# Tuning a nanobody against an SgcJ/EcaC family oxidoreductase

The nanobody covered a mixed surface on its target, a bacterial SgcJ/EcaC family oxidoreductase: a polar stretch of helix, strands bearing both hydrophobic and charged side chains, and nearby loops. All structures and binding outcomes here were computed, and none was measured.

Target sequence: MTSLIRNAIGERERTFLTLTENDIIQLFDRWNKSLQTGNPDKVADNYAEDAILLPTRSNIPRTNRQEICNYFEHFLKQKPVAIVKMRVIRLSRYSAMDSGLYTFTLSQNGKLIEIPARYTFEYELINGQWLIVGHHSSIMPE

Starting nanobody: QVQLQESGGGLVQPGGSLRLSCAASGTSLKNRFLGWYRQAPGKERELVASITPYDKPNYAESVEGRFTISRDNVKNTLYLQMNSLKPEDTAMYYCRDFNSDSWGQGTQVTVSS

Backbone model:
Amino acid sequence: MTSLIRNAIGERERTFLTLTENDIIQLFDRWNKSLQTGNPDKVADNYAEDAILLPTRSNIPRTNRQEICNYFEHFLKQKPVAIVKMRVIRLSRYSAMDSGLYTFTLSQNGKLIEIPARYTFEYELINGQWLIVGHHSSIMPE
Amino acid sequence: QVQLQESGGGLVQPGGSLRLSCAASGTSLKNRFLGWYRQAPGKERELVASITPYDKPNYAESVEGRFTISRDNVKNTLYLQMNSLKPEDTAMYYCRDFNSDSWGQGTQVTVSS
């Protein structure tokens, strides 16, 4: 068993790179756990520098780290936690897509509320790290 | 399949304490998103406390500082410690497993002098 090839664009080849659905679930859990730090920089660390975020609670797309941090500076005050209700994962050699339904539990005006939403996370392997390059989240229409 | 059973409710005087338990069978509560709801007569059911898979609690403002949610993975039980009880806390209390959308049958808490 050997890995031979690699990577003509500067990324290193791992001798035996095997991405599983569980690995993607752990990336989601890393992101979800970072929300609970209350620290927007720790949340933004899950994202690539030029990632695109279409966030749940704002009509304004965020297209770089600073804009992503700005969104989470406000969103994290609501102490969000996501609960996945349904998920489909698609794996490729250097990318993955995790799409489905999650419900946020938020603190708003002294009450705990739930916001069901649809999501897609797109991940890429960048310099040895799996990072979010795209994140779409929209409130359920009904 | 997932079955939740609440206990520990009862009649208590204002300022008193109760500890609610929610015993689970058919699944482990480990790594689950869990919560306690309450519903007073004529009112909407409200989420008063939740605990994440990472054991981080969150509380409605009306109970923060008085109620404590916790999980015991060995006993497979979710708890709600309720201190400094007020008449406004009178309600049927339900536990919920958010992952499976399972609910218990409820336990009555009545706070009156």

Residues are numbered sequentially along each chain, without an antibody numbering scheme. The binder's CDR2 met the target's helix from Asp29 to Gln36, its CDR1 lay on target Val81, Ile83 and Thr105, and its CDR3 faced target Lys85 and Glu114. Each step modified the incumbent, the best design so far, and was judged against it.

## Step 1: Y54T+Y59R

Y54T+Y59R, both in CDR2, was predicted to impair binding severely. Binder Tyr54 had hydrogen-bonded to target Asp29 and rested against Asn32, Lys33 and Gln36, while binder Tyr59 only grazed target Leu112. The variant could not be placed reliably. Threonine may have been too short to span the helix, but the paired changes left the cause open.

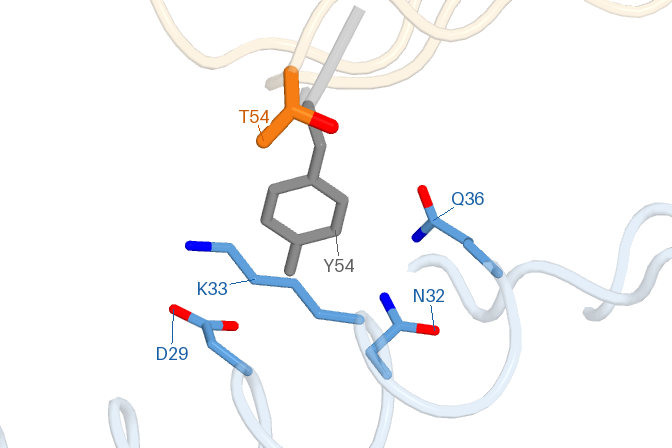
Y54T beside target Asp29, Asn32, Lys33 and Gln36, with the old side chain gray, the new one orange and target residues blue. Only one of the repeated predictions is pictured each time, with dashes for its possible hydrogen bonds; a bond that most other predictions lack is treated as absent in the text.

## Step 2: D101Y

D101Y, in CDR3, greatly impaired predicted binding. The aspartate had formed a salt bridge with target Lys85, which a bulky, neutral tyrosine could not reproduce. That loss was a plausible cause, though no dependable pose emerged to confirm it.

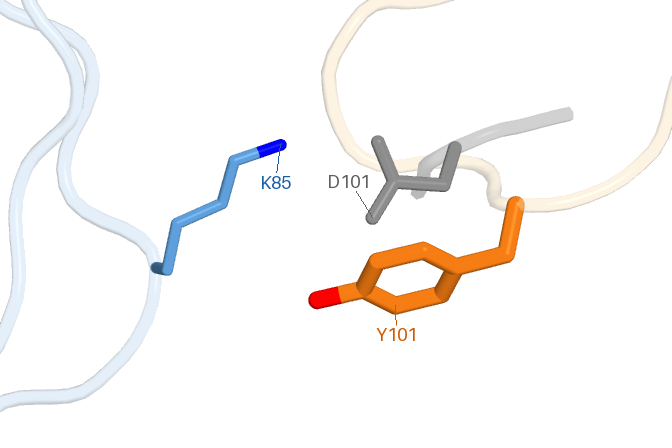
D101Y with target Lys85.

## Step 3: Y54F

Y54F was predicted to impair binding. Without its hydroxyl, the ring lost the hydrogen bond to target Asp29 and packed only against Lys33. The hydroxyl probably held the ring in place along the helix.

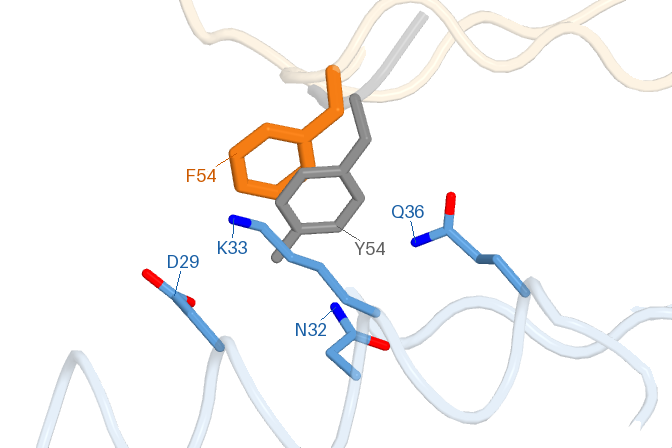
Y54F near target Asp29, Asn32, Lys33 and Gln36.

## Step 4: Y54L

Y54L also impaired modelled binding. Leucine merely brushed target Gln36, suggesting that hydrophobicity alone could not replace tyrosine's reach and polar tip.

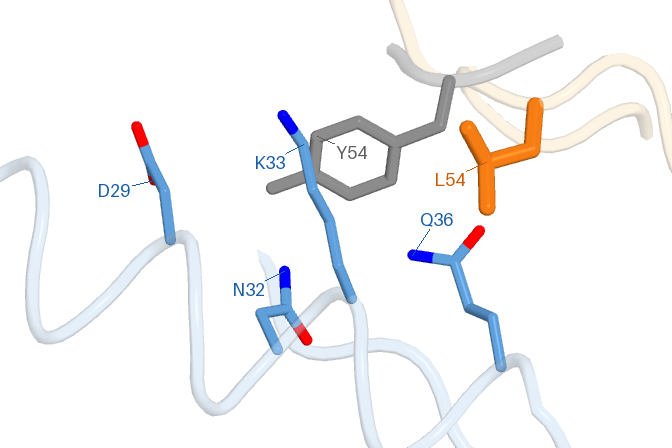
Y54L facing target Asp29, Asn32, Lys33 and Gln36.

## Step 5: S50D+Y54W

For S50D+Y54W, the prediction was sharply impaired binding. Binder Ser50, in CDR2, had lightly touched target Thr105 and Leu112, and the variant had no trustworthy pose. Aspartate may have put a charge in a poorly solvated spot, or tryptophan may have fitted the helix badly. The starting design remained the incumbent.

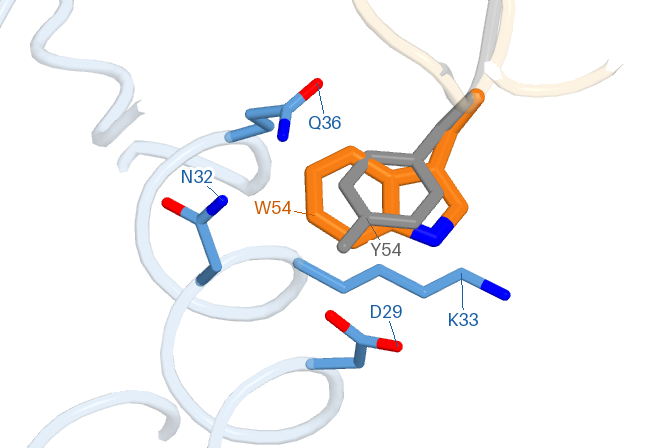
Y54W, laid onto the earlier design's pose, with target Asp29, Asn32, Lys33 and Gln36.

## Step 6: K56F

K56F, in CDR2, was predicted to improve binding and was carried forward. Lysine had packed against target Gln36 and hydrogen-bonded to its backbone. Phenylalanine kept only the packing, perhaps offering a broader, less flexible surface.

Elsewhere, binder Phe33 and Phe98 gained contact with target Leu112, as did binder Pro53 with target Val81. This packing apparently outweighed the loss of hydrogen bonds from binder Tyr37 to target Glu114 and between the backbones of binder Glu61 and target Gly110.

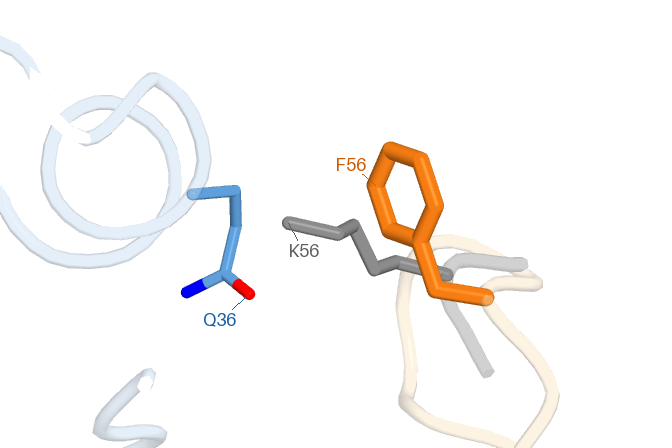
K56F with target Gln36.

## Step 7: Y54K+Y59R

Y54K+Y59R was expected to impair binding greatly. In the new incumbent, Tyr54 lay along the helix and hydrogen-bonded to target Asn32. The variant's placement was uncertain. Added positive charge near target Lys33 might have been unfavorable, but the contribution of Y59R could not be separated.

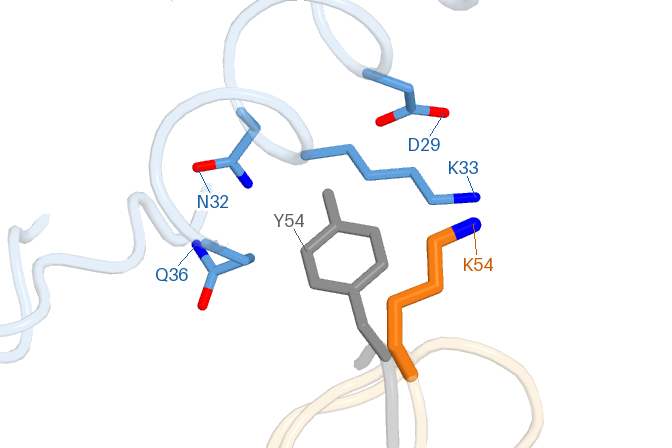
Y54K, superimposed on the earlier design's pose, near target Asp29, Asn32, Lys33 and Gln36.

## Step 8: F56S

With F56S, computed binding was impaired. Serine scarcely reached target Gln36. Binder Tyr37 and Glu61 recovered their hydrogen bonds, but Phe33 and Pro53 lost their new packing, and Tyr54 lost its bond to target Asn32. The benefit of Phe56 therefore seemed to come from its ring, beyond simply removing lysine.

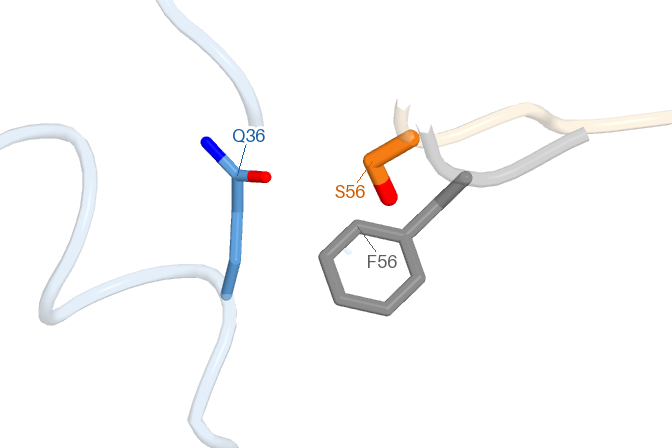
F56S beside target Gln36.

## Step 9: Y54R

Y54R was predicted to impair binding heavily, and no reliable pose was found. Arginine could in principle pair with target Asp29, but its flexible, charged side chain was presumably a poor substitute for a ring lying against target Asn32, Lys33 and Gln36.

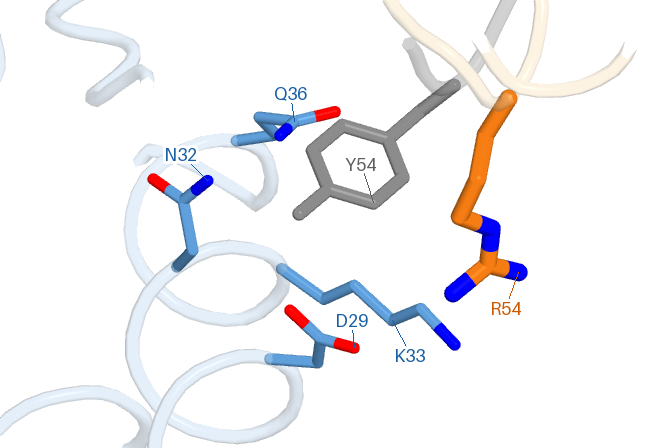
Y54R among target Asp29, Asn32, Lys33 and Gln36.

## Step 10: L29I+T52S

L29I+T52S improved predicted binding, and both changes joined the incumbent. Binder position 29, in CDR1, had no lasting target contact before or after. In CDR2, Ser52 retained threonine's packing against target Val81 and added a hydrogen bond to Gln36, perhaps because losing the methyl group freed the hydroxyl to turn.

Binder Tyr54 now bonded to both target Asp29 and Asn32. The binder's Tyr37 and Glu61 bonds returned, while the extra packing from step 6 disappeared. Neither change was tested alone, so the credit belonged to the pair.

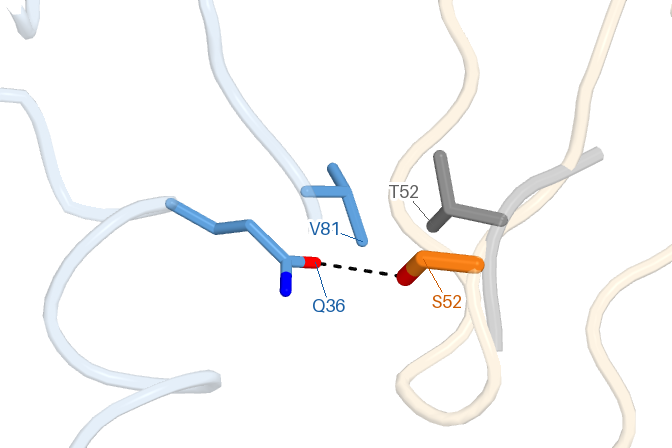
T52S with target Gln36 and Val81.

## Step 11: Y54L

Applied to this incumbent, Y54L was predicted to impair binding severely. Leucine still packed against target Lys33 and Gln36 but could not hydrogen-bond to Asp29 or Asn32. The penalty exceeded that in step 4, possibly because tyrosine now had more to lose.

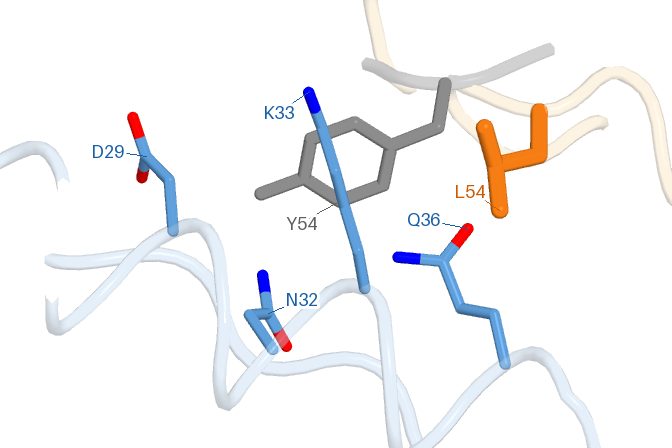
Y54L alongside target Asp29, Asn32, Lys33 and Gln36.

## Step 12: N58W

N58W, in CDR2, impaired modelled binding. Asparagine had rested against target Lys79 and hydrogen-bonded to its backbone. Tryptophan instead lay on target Lys111 and Leu112, and binder Tyr37 and Glu61 lost their hydrogen bonds. The added bulk seemed to cost more in polar contacts than it repaid in packing.

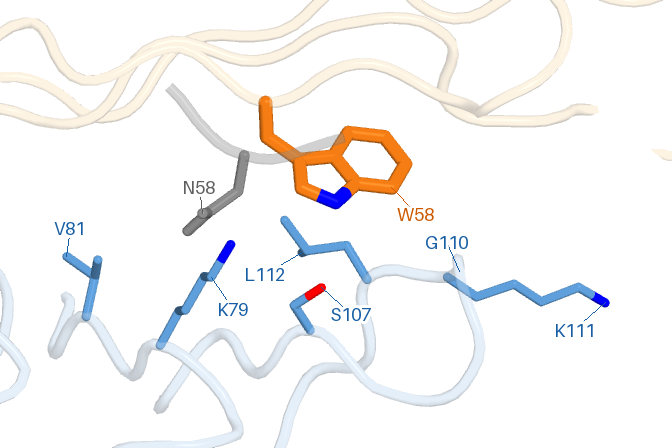
N58W amid target Lys79, Val81, Ser107, Gly110, Lys111 and Leu112.

## Step 13: S50D+Y54K

S50D+Y54K was computed to impair binding drastically. It replaced binder Ser50, at the edge of target Leu112, and the helix-binding Tyr54 with charged residues. Either could have been responsible, and the variant gave no credible pose to inspect.

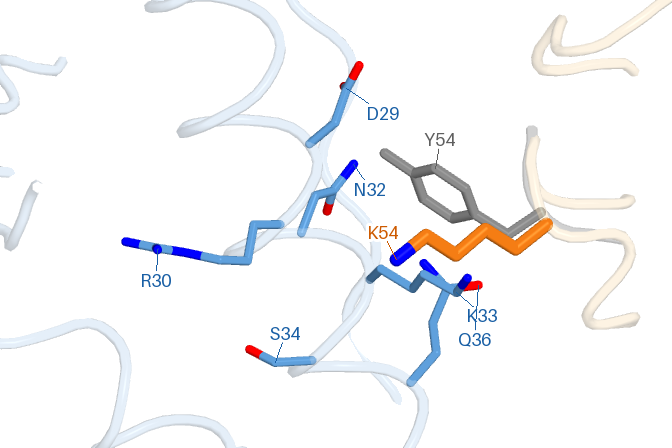
Y54K, overlaid on the earlier design's pose, with target Asp29, Arg30, Asn32, Lys33, Ser34 and Gln36.

## Step 14: F98H

F98H, in CDR3, was predicted to improve binding and was kept. Histidine preserved the backbone hydrogen bond with target Lys85 and restored packing against Ile83, which phenylalanine had made at the start but since lost. Binder Asn58 also gained a hydrogen bond to target Ser107. A smaller, more polar ring may have better suited a patch bordered by charged residues.

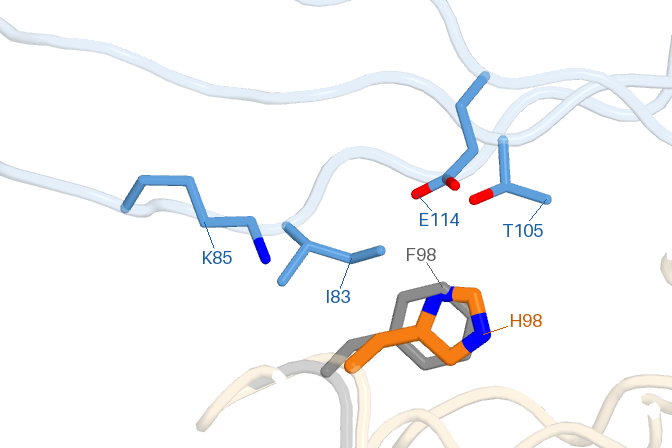
F98H near target Ile83, Lys85, Thr105 and Glu114.

## Step 15: S52K

S52K strongly impaired predicted binding. Serine had fitted against target Val81 while bonding to Gln36, and the lysine variant could not be positioned with confidence. A site that accepted threonine and serine probably lacked room for a long, charged side chain.

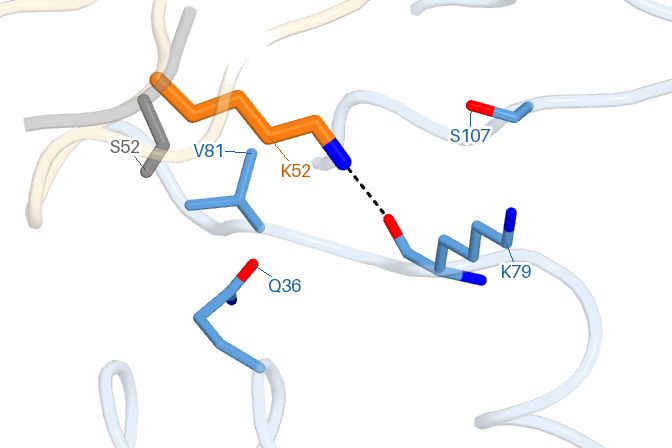
S52K with target Gln36, Lys79, Val81 and Ser107.

## Step 16: Y59L+R96T

Y59L+R96T was predicted to impair binding greatly. Binder position 59 only skimmed target Leu112 with either side chain. Binder Arg96, in CDR3, had formed a salt bridge with target Glu114 despite the nearby positive charge of Lys85, whereas threonine made no stable contact. Binder His98 gained a hydrogen bond to target Glu114, and binder Asn58 lost its bond to target Ser107. The missing salt bridge was the likeliest cause, although R96T was not tested alone.

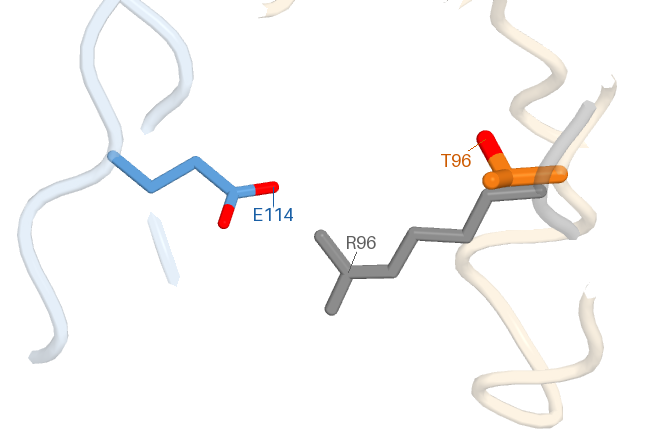
R96T opposite target Glu114.

## The final design and what the target wants

The best design was the incumbent from step 14, carrying L29I+T52S+K56F+F98H. It was predicted to bind far better than the start, with a confidently modelled interface.

Final nanobody: QVQLQESGGGLVQPGGSLRLSCAASGTSIKNRFLGWYRQAPGKERELVASISPYDFPNYAESVEGRFTISRDNVKNTLYLQMNSLKPEDTAMYYCRDHNSDSWGQGTQVTVSS

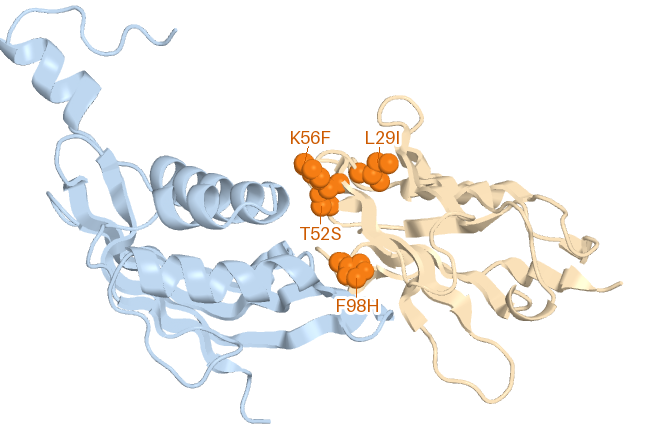
The whole final complex, with the target pale blue, the binder pale orange and side chains that differ from the start as orange spheres.

Against the target's helix, the predictions favor tyrosine at binder position 54, with a ring for packing and a hydroxyl for target Asp29 and Asn32. They also favor an aromatic ring at binder position 56 and a small hydroxyl-bearing residue at 52, both meeting target Gln36. Near the strands and loops, they prefer the binder's compact, polar Asn58 and His98, with binder Arg96 and Asp101 complementing target Glu114 and Lys85. Binder Phe33 and Leu47 supply hydrophobic packing and Glu61 a backbone hydrogen bond, although these were never varied.

The predictions argue against replacing binder Tyr54, shrinking position 56, putting bulky residues at 52 or 58, or giving up the salt bridges. S50D and Y59R warrant caution, but they appeared only alongside Tyr54 replacements, so their own effects remain unknown.